A phenylalanine on one of the target's helices, with a leucine and a methionine nearby, formed a greasy patch ringed by charged side chains. The target was a DUF6694 family lipoprotein from Proteus, and the binder was an antibody Fv. Every structure and outcome here came from a model, and none was checked at the bench.

Target: MKKFLTVAVLSLFLIGCGEAKFKASSTDEIKQSMQLMKEELPAEQFAQLQKAVLKAMFEVGSTKGSDQEKQQLFKDKLDGKTAKEIIEMAEKK

Starting binder: VH: EVQLVESGGGLVQPGRSLKLSCLASGSDLFFWIFKWIRQAPGKGLEWVASILDSEELKYYADTVKGRFTISRDNARNTLYLQMTSLRSEDTALYYCAAQDFIGLFFGKEFWGPGTVVTVSS VL: EIVLTQSPTTMAASPGEKVTLNCLASSSIKLLTWYQQKSGASPKLWIYGTSNLASGVPNRFSGSGSGTSYSLAISSMEAEDVATYYCLHAYEFKSYTFGAGTKLELK

This is the structural model for those sequences.
């Protein structure tokens, strides 16, 4: 019973960066999400995340539409996802 | 609204070194993509180097790899290009350009007026 | 390693004339960017994502293309459109290749 809390706490801390979710409803939220994840992730993983987010921005930017429509497409791609999920999405087709 | 000002250009001999600076001002620029682009007299544009927020994400044209180093100081909103082993073919007007990470949606990109580097004996 | 070939090298057009500038990629690409540079000035982003006009670009400009063949068009030439136009391919954010430029002059 006393080891139960220690193991659970270590497991949560080891997976802690996976709990942060990307917020993409506004420019400010996108920047705040990137800043939070920059502080939580090892530098190499943050670089992977940055590549993934930039790839998504290029894909959305290539579509025809208003700025508002592009913001919504970007939100649909990334909002509510963890850094790991975003990185994995960019590694798939 | 966003302003970029390059400095540090000048006349140098081949084999010497020079460090260019680009000061950014105007808005909050946490997630800019910075680029150095050069233009030799009477010639077209050539990309030299780029850097994202992370030191892990630096990229160079083949013509400058091993000789030039791009860096940024986010606290000072300043981009640098350290140039070593300069050659006559490095003679150009060096532009600093920046693109807001989010500005990719809206086609926003900013350029400085450039700083002249002349490499001559 | 993508090479962009712009044609023509130089073009002259009369006011009101339709203008088409071409950019040919050595292999298939997904997106192309265009820059306008007036004599003595820094380049300006003009068209991004192949067909989206940058902020402040007049609606007489358009961009199109796919695969290896891309173009910038002006539906009706104006004196202020005199400039050199460069196409650019960005391999994501890792490398950037410019075409040699097309100089557009007023006839």
């Amino acid at each position: 019973m006393k080891k139960f809390l220690t193991v659970a706490v270590l497991s949560l801390f080891l997976i802690g960066c996976g709990e942060a979710k990307f917020k993409a409803s506004s420019t400010d939220e996108i920047k705040q999400s990137m800043q939070l994840m920059k502080e939580e992730l090892p530098a190499e993983q943050f670089a992977q995340l940055q590549k993934a987010v930039l790839k998504a921005m290029f894909e959305v930017g290539s579509t025809k539409g208003s700025d508002q429509e592009k913001q919504q497409l970007f939100k649909d791609k990334l909002d509510g996802k963890t850094a790991k999920e975003i990185i994995e999405m960019a590694e798939k087709k | 609204e966003v302003q970029l000002v390059e400095s540090g250009g000048g006349l140098v001999q081949p084999g010497r070194s020079l460090k260019l600076s680009c000061l950014a001002s105007g808005s909050d620029l946490f997630f800019w993509i910075f680029k150095w682009i050069r233009q030799a007299p009477g010639k077209g544009l050539e990309w030299v180097a780029s850097i994202l927020d992370s030191e892990e994400l630096k990229y160079y044209a083949d013509t400058v790899k091993g000789r030039f180093t791009i860096s940024r100081d986010n606290a000072r909103n300043t981009l640098y290009l350290q140039m070593t082993s300069l050659r006559s073919e490095d003679t150009a007007l060096y532009y600093c350009a920046a693109q807001d990470f989010i500005g990719l949606f809206f086609g926003k990109e900013f350029w400085g007026p450039g700083t002249v580097v002349t490499v001559s004996s | 390693e993508i090479v962009l070939t712009q044609s023509p090298t130089t073009m002259a057009a009369s006011p009101g004339e339709k203008v088409t500038l071409n950019c040919l990629a050595s292999s298939s690409i997904k997106l192309l960017t265009w820059y306008q540079q007036k004599s003595g000035a820094s380049p300006k982003l003009w068209i991004y994502g192949t067909s989206n006009l940058a902020s402040g670009v007049p609606n007489r400009f358009s961009g199109s293309g796919s695969g290896t063949s891309y173009s910038l068009a002006i539906s009706s030439m104006e004196a202020e459109d005199v400039a050199t136009y460069y196409c650019l391919h960005a391999y994501e954010f890792k490398s950037y290749t410019f075409g040699a430029g097309t100089k557009l002059e007023l006839k």

Numbering runs sequentially along each chain. Binder residues are marked heavy or light, and all others belong to the target. Each mutant was compared with the parent sequence, meaning the best design so far.

The first mutant was heavy F31L/L57Y with light S51I. Heavy F31 lay against K31, M34 and F46, heavy L57 against A47, Q50 and K51, and light S51 grazed K64. The predicted binding outcome was a wash. The smaller heavy L31 kept only M34 and heavy Y57 let go of Q50, while light I51 settled onto K64, perhaps compensating.

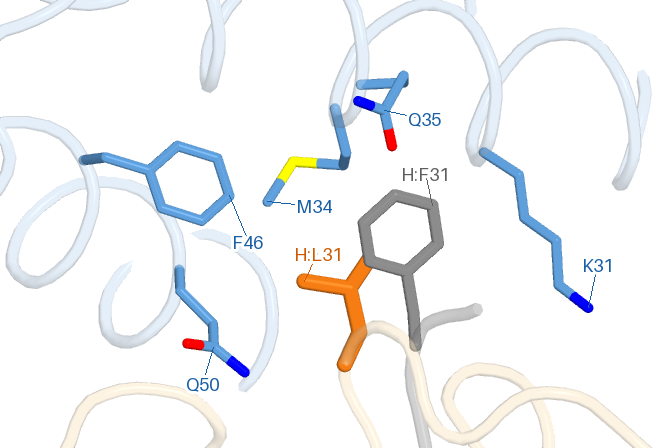
Heavy F31L near K31, M34 and F46, with the old side chain gray, the new one orange and target residues blue. In every panel, a dashed line is a polar contact in that particular model; the text follows the consensus of the predictions, so the two can differ.

Next came heavy D53W/L104F with light G49M/F93Y. Heavy L104 touched L54, M57 and F58, light F93 touched L54 and F58, and the other two sat at the margins. The set was expected to leave affinity intact. Heavy W53 found M34 and Q50, light M49 found G61, and light Y93 traded F58 for K51, but heavy F104 lost steady contact.

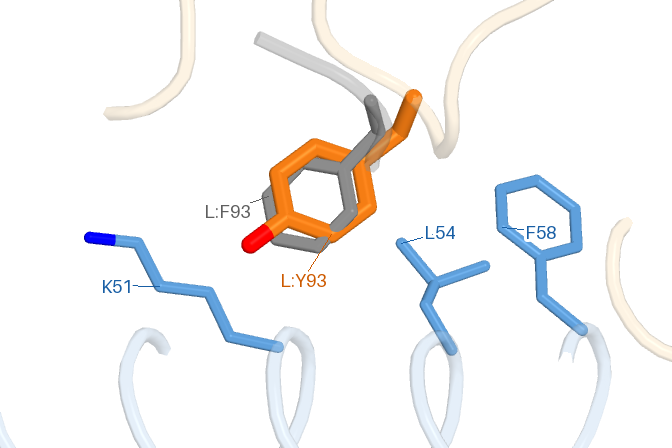
Light F93Y beside K51, L54 and F58.

Heavy F31W/L52I/L104V altered the residues on M34 and F58, plus heavy L52, which brushed Q50 and L54. Taking these on brought no real change in modelled binding. Heavy W31 added Q50 and heavy I52 met L54, while the shorter heavy V104 held only M57, so gains and losses may have balanced.

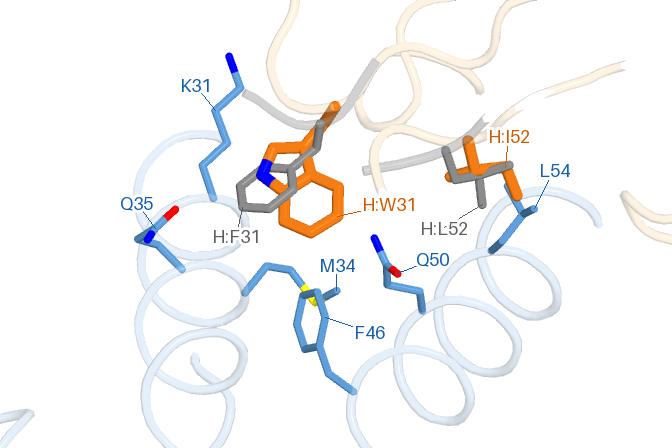
Heavy F31W/L52I with K31, M34, F46, Q50 and L54.

Heavy Y59N replaced a ring that only skimmed K51. Predicted affinity was essentially unaltered. The asparagine made no lasting contact, suggesting that the tyrosine had contributed little in this pose.

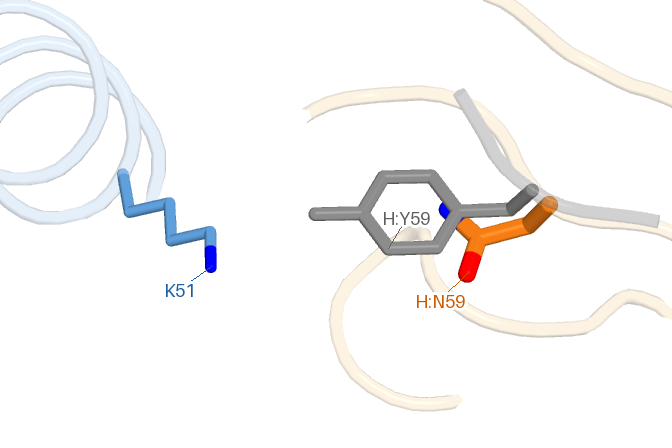
Heavy Y59N near K51.

Heavy E56I came with light I29V. The glutamate hovered by A43 and A47, and light I29 had no steady partner. Against the parent sequence, the computed outcome was a gain, and both swaps were kept. Heavy I56 rested on A43, E44 and A47, while light V29 stayed clear. An isoleucine plausibly suited those alanines and removed an acid near E44, though it was never tried alone.

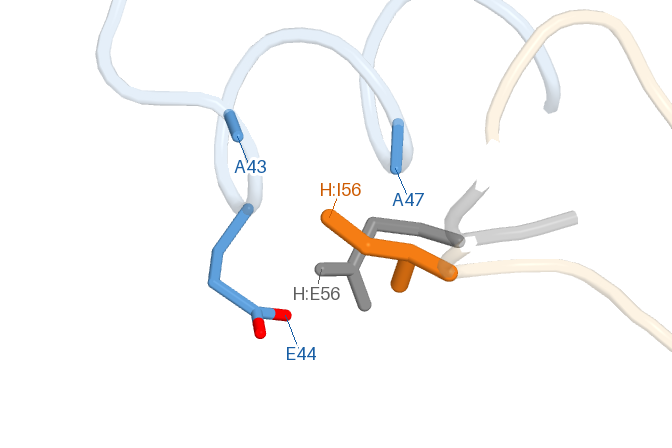
Heavy E56I beside A43, E44 and A47.

Heavy S54V with light L31A changed a serine just reaching A47 and Q50 and a leucine lying on F58 and S62. The pair was expected to lower affinity. Heavy V54 picked up F46 and A47, but light A31 hardly reached its old partners, and heavy D28 lost a salt bridge to K31. Uncovering F58 may have outweighed the valine's contribution.

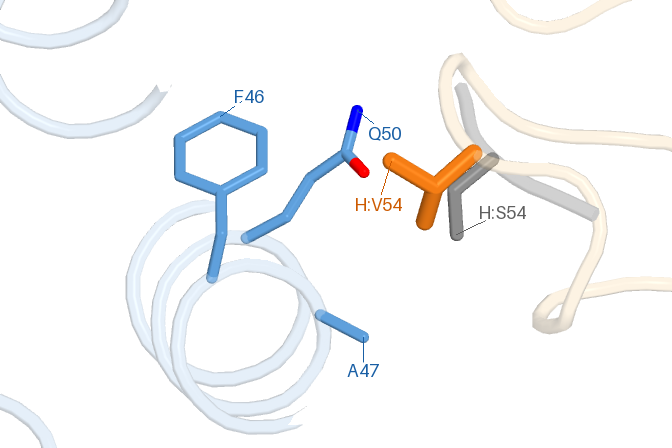
Heavy S54V with F46, A47 and Q50.

Light L31I/Y48R/F93L replaced that same leucine, a tyrosine bordering G61 and K70, and a ring then on L54 and K55. The modelled result was a loss of binding. The pose shifted, light I31 slipped off F58, light R48 found no partner, and light L93 retained only L54. The movement made blame hard to assign.

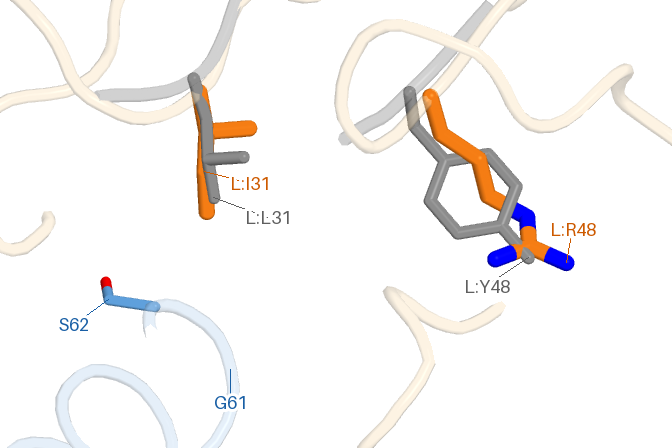
Light L31I/Y48R near G61 and S62, with the old binder laid onto the new pose.

Heavy F30L/I56F/F101L arrived with light S51G. Heavy F30 covered M34, Q35 and K38, heavy I56 covered A43, E44 and A47, heavy F101 spanned T27, I30, K31 and M57, and light S51 skirted K64. Predicted affinity was compromised. Heavy L30 nearly disengaged, heavy F56 left A47, and heavy L101 moved to L54 and M57. A backbone hydrogen bond from light G51 to K64 apparently could not offset the thinner packing.

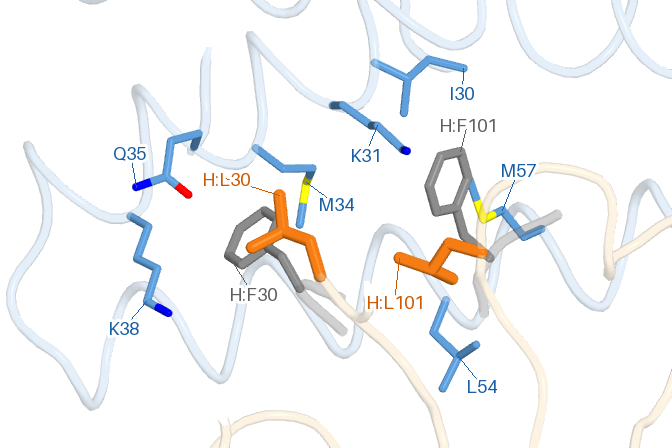
Heavy F101L/F30L with I30, K31, M34, L54 and M57.

Light L31Y, on its own, revisited the leucine on F58 and S62. The predicted outcome was a gain, and this became the parent sequence. The tyrosine kept both partners, and light Y48 regained a hydrogen bond to K70. A broad ring probably covered F58 better than leucine, whereas alanine and isoleucine had fallen short of it.

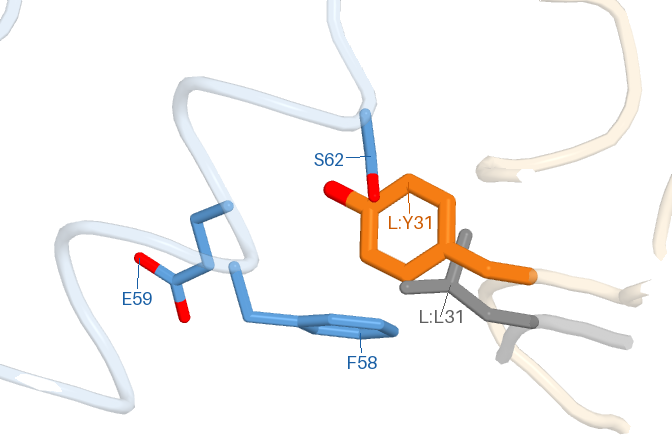
Light L31Y beside F58, E59 and S62.

Heavy F106M with light Y48A removed a ring resting on D67 and the tyrosine bonded to K70. Together they were expected to weaken binding. Neither replacement held onto the target, and light N52 lost a hydrogen bond to the S62 backbone, likely loosening this edge of the interface.

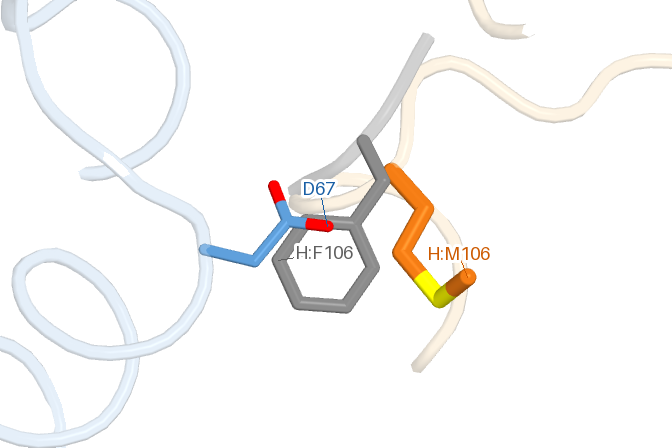
Heavy F106M near D67.

Heavy D28Y/L104E with light F93V changed an unengaged aspartate, the leucine on M57 and the ring on L54 and F58. The result was a large loss of predicted binding. Heavy Y28 only brushed K31, heavy E104 drifted toward T27, and light V93 gave up F58. Adding charge beside the greasy patch while stripping its cover was a plausible cause.

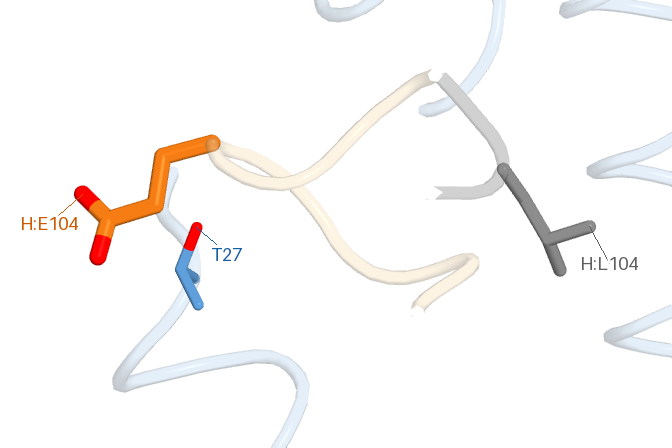
Heavy L104E near T27, with the old binder laid onto the new pose.

Heavy S54D/G107E came with light A90L/K94E. The serine grazed A47 and Q50, the glycine and alanine had no steady contacts, and light K94 sat near the like-charged K51. Computed affinity improved, and all four swaps carried forward. Light E94 formed a salt bridge with K51, heavy D54 hydrogen-bonded to Q50, and light L90 reached F58. Turning repulsion into attraction probably helped, although heavy E107 landed near the acidic D67 and no swap was isolated.

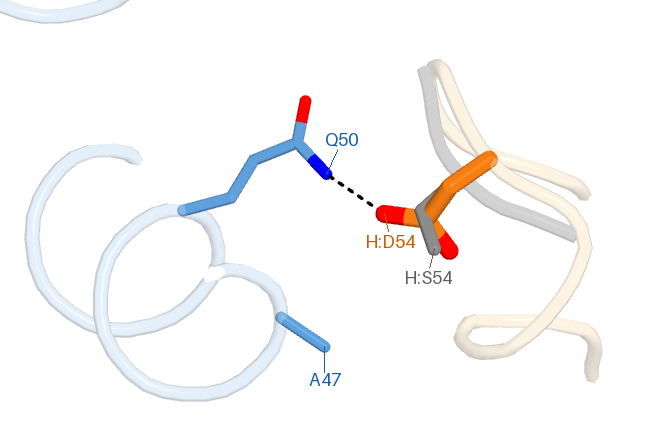
Heavy S54D with A47 and Q50.

Heavy D53P/F106K with light E92G replaced an aspartate paired with K38, a ring now on L54, M57 and F58, and a glutamate paired with K55. The modelled outcome was a wash. Heavy P53 nestled against Q50 and L54 and heavy K106 bridged to D67, but light G92 forfeited the K55 salt bridge, possibly cancelling any benefit.

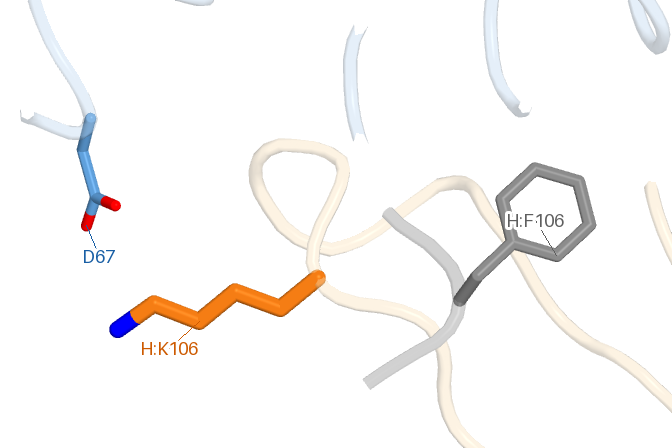
Heavy F106K near D67, with the old binder laid onto the new pose.

Heavy D53P/G103E/F106K repeated those two heavy swaps, left light E92 alone and changed a glycine that skimmed T27. This set was expected to raise affinity and became the parent sequence. The proline and lysine made the same contacts as before. Heavy E103 sat near D67, a like charge that did not explain the gain, so keeping the K55 bridge may have been the difference.

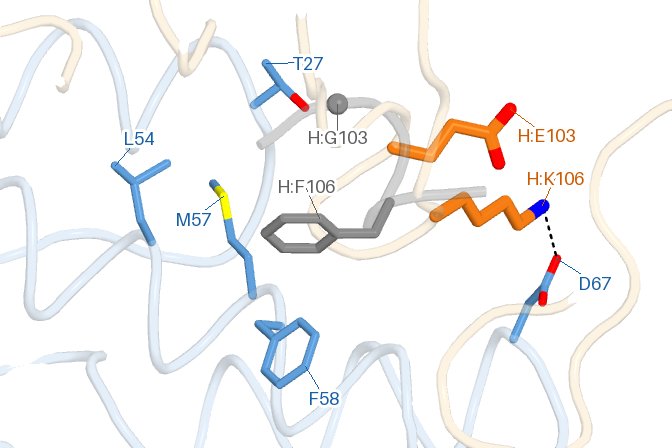
Heavy F106K/G103E with T27, L54, M57, F58 and D67.

Heavy L57Q/F101P/F105W was combined with light E94N. Heavy L57 touched A47 and K51, heavy F101 covered L54, M57 and F58, heavy F105 lay among V60, G61, D67, K70 and Q71, and light E94 paired with K51. Predicted binding fell sharply. Heavy W105 added M57 and F74, and heavy Q57 bonded to the A47 backbone. But heavy P101 kept only L54 and light N94 reduced the salt bridge to a hydrogen bond, the likelier costs.

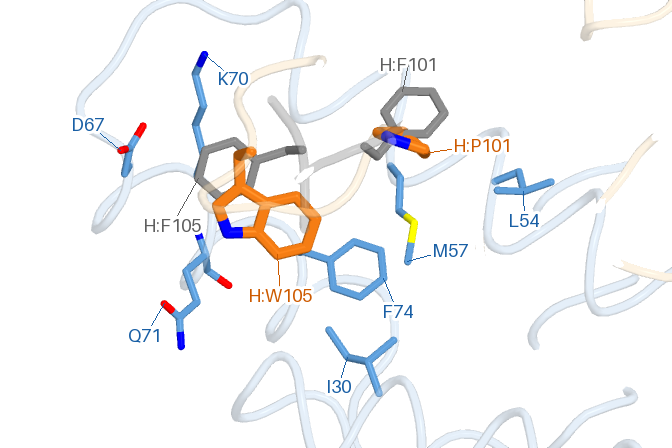
Heavy F105W/F101P with L54, M57, D67, K70, Q71 and F74.

The best design thus carried heavy D53P/S54D/E56I/G103E/F106K/G107E and light I29V/L31Y/A90L/K94E. Its predicted binding was far better than the start's, with a confidently modelled interface.

Final binder: VH: EVQLVESGGGLVQPGRSLKLSCLASGSDLFFWIFKWIRQAPGKGLEWVASILPDEILKYYADTVKGRFTISRDNARNTLYLQMTSLRSEDTALYYCAAQDFIELFKEKEFWGPGTVVTVSS VL: EIVLTQSPTTMAASPGEKVTLNCLASSSVKYLTWYQQKSGASPKLWIYGTSNLASGVPNRFSGSGSGTSYSLAISSMEAEDVATYYCLHLYEFESYTFGAGTKLELK

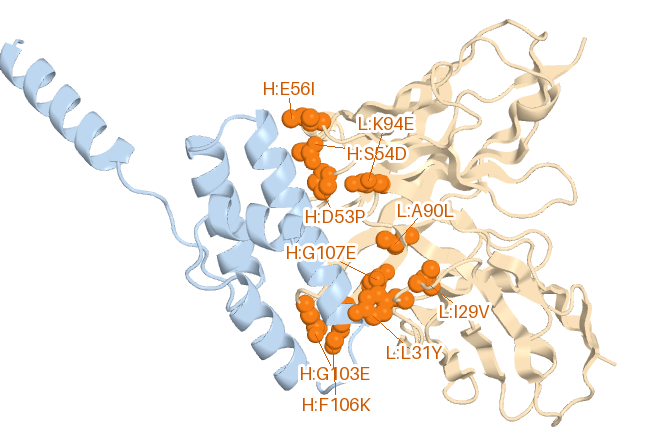
The final complex, with the target pale blue, the binder pale orange and side chains that differ from the start as orange spheres.

The predictions favored large nonpolar side chains over L54, M57 and F58: rings at heavy 31 and 101 and light 31 and 93, with leucine at light 90. Only the tyrosine at light 31 earned its credit alone. Nonpolar residues also suited the flanks, with heavy I56 by A43 and A47, heavy L104 by I30 and heavy F105 by V60.

Around that core, they favored complementary charges: acids at heavy 28 and light 92 and 94 for K31, K55 and K51, and lysines at heavy 106 and light 30 for D67 and E59. They disfavored mutants that trimmed the cover on F58, shrank heavy F101, replaced light Y48 or put an acid at heavy 104, though each of those swaps came with others.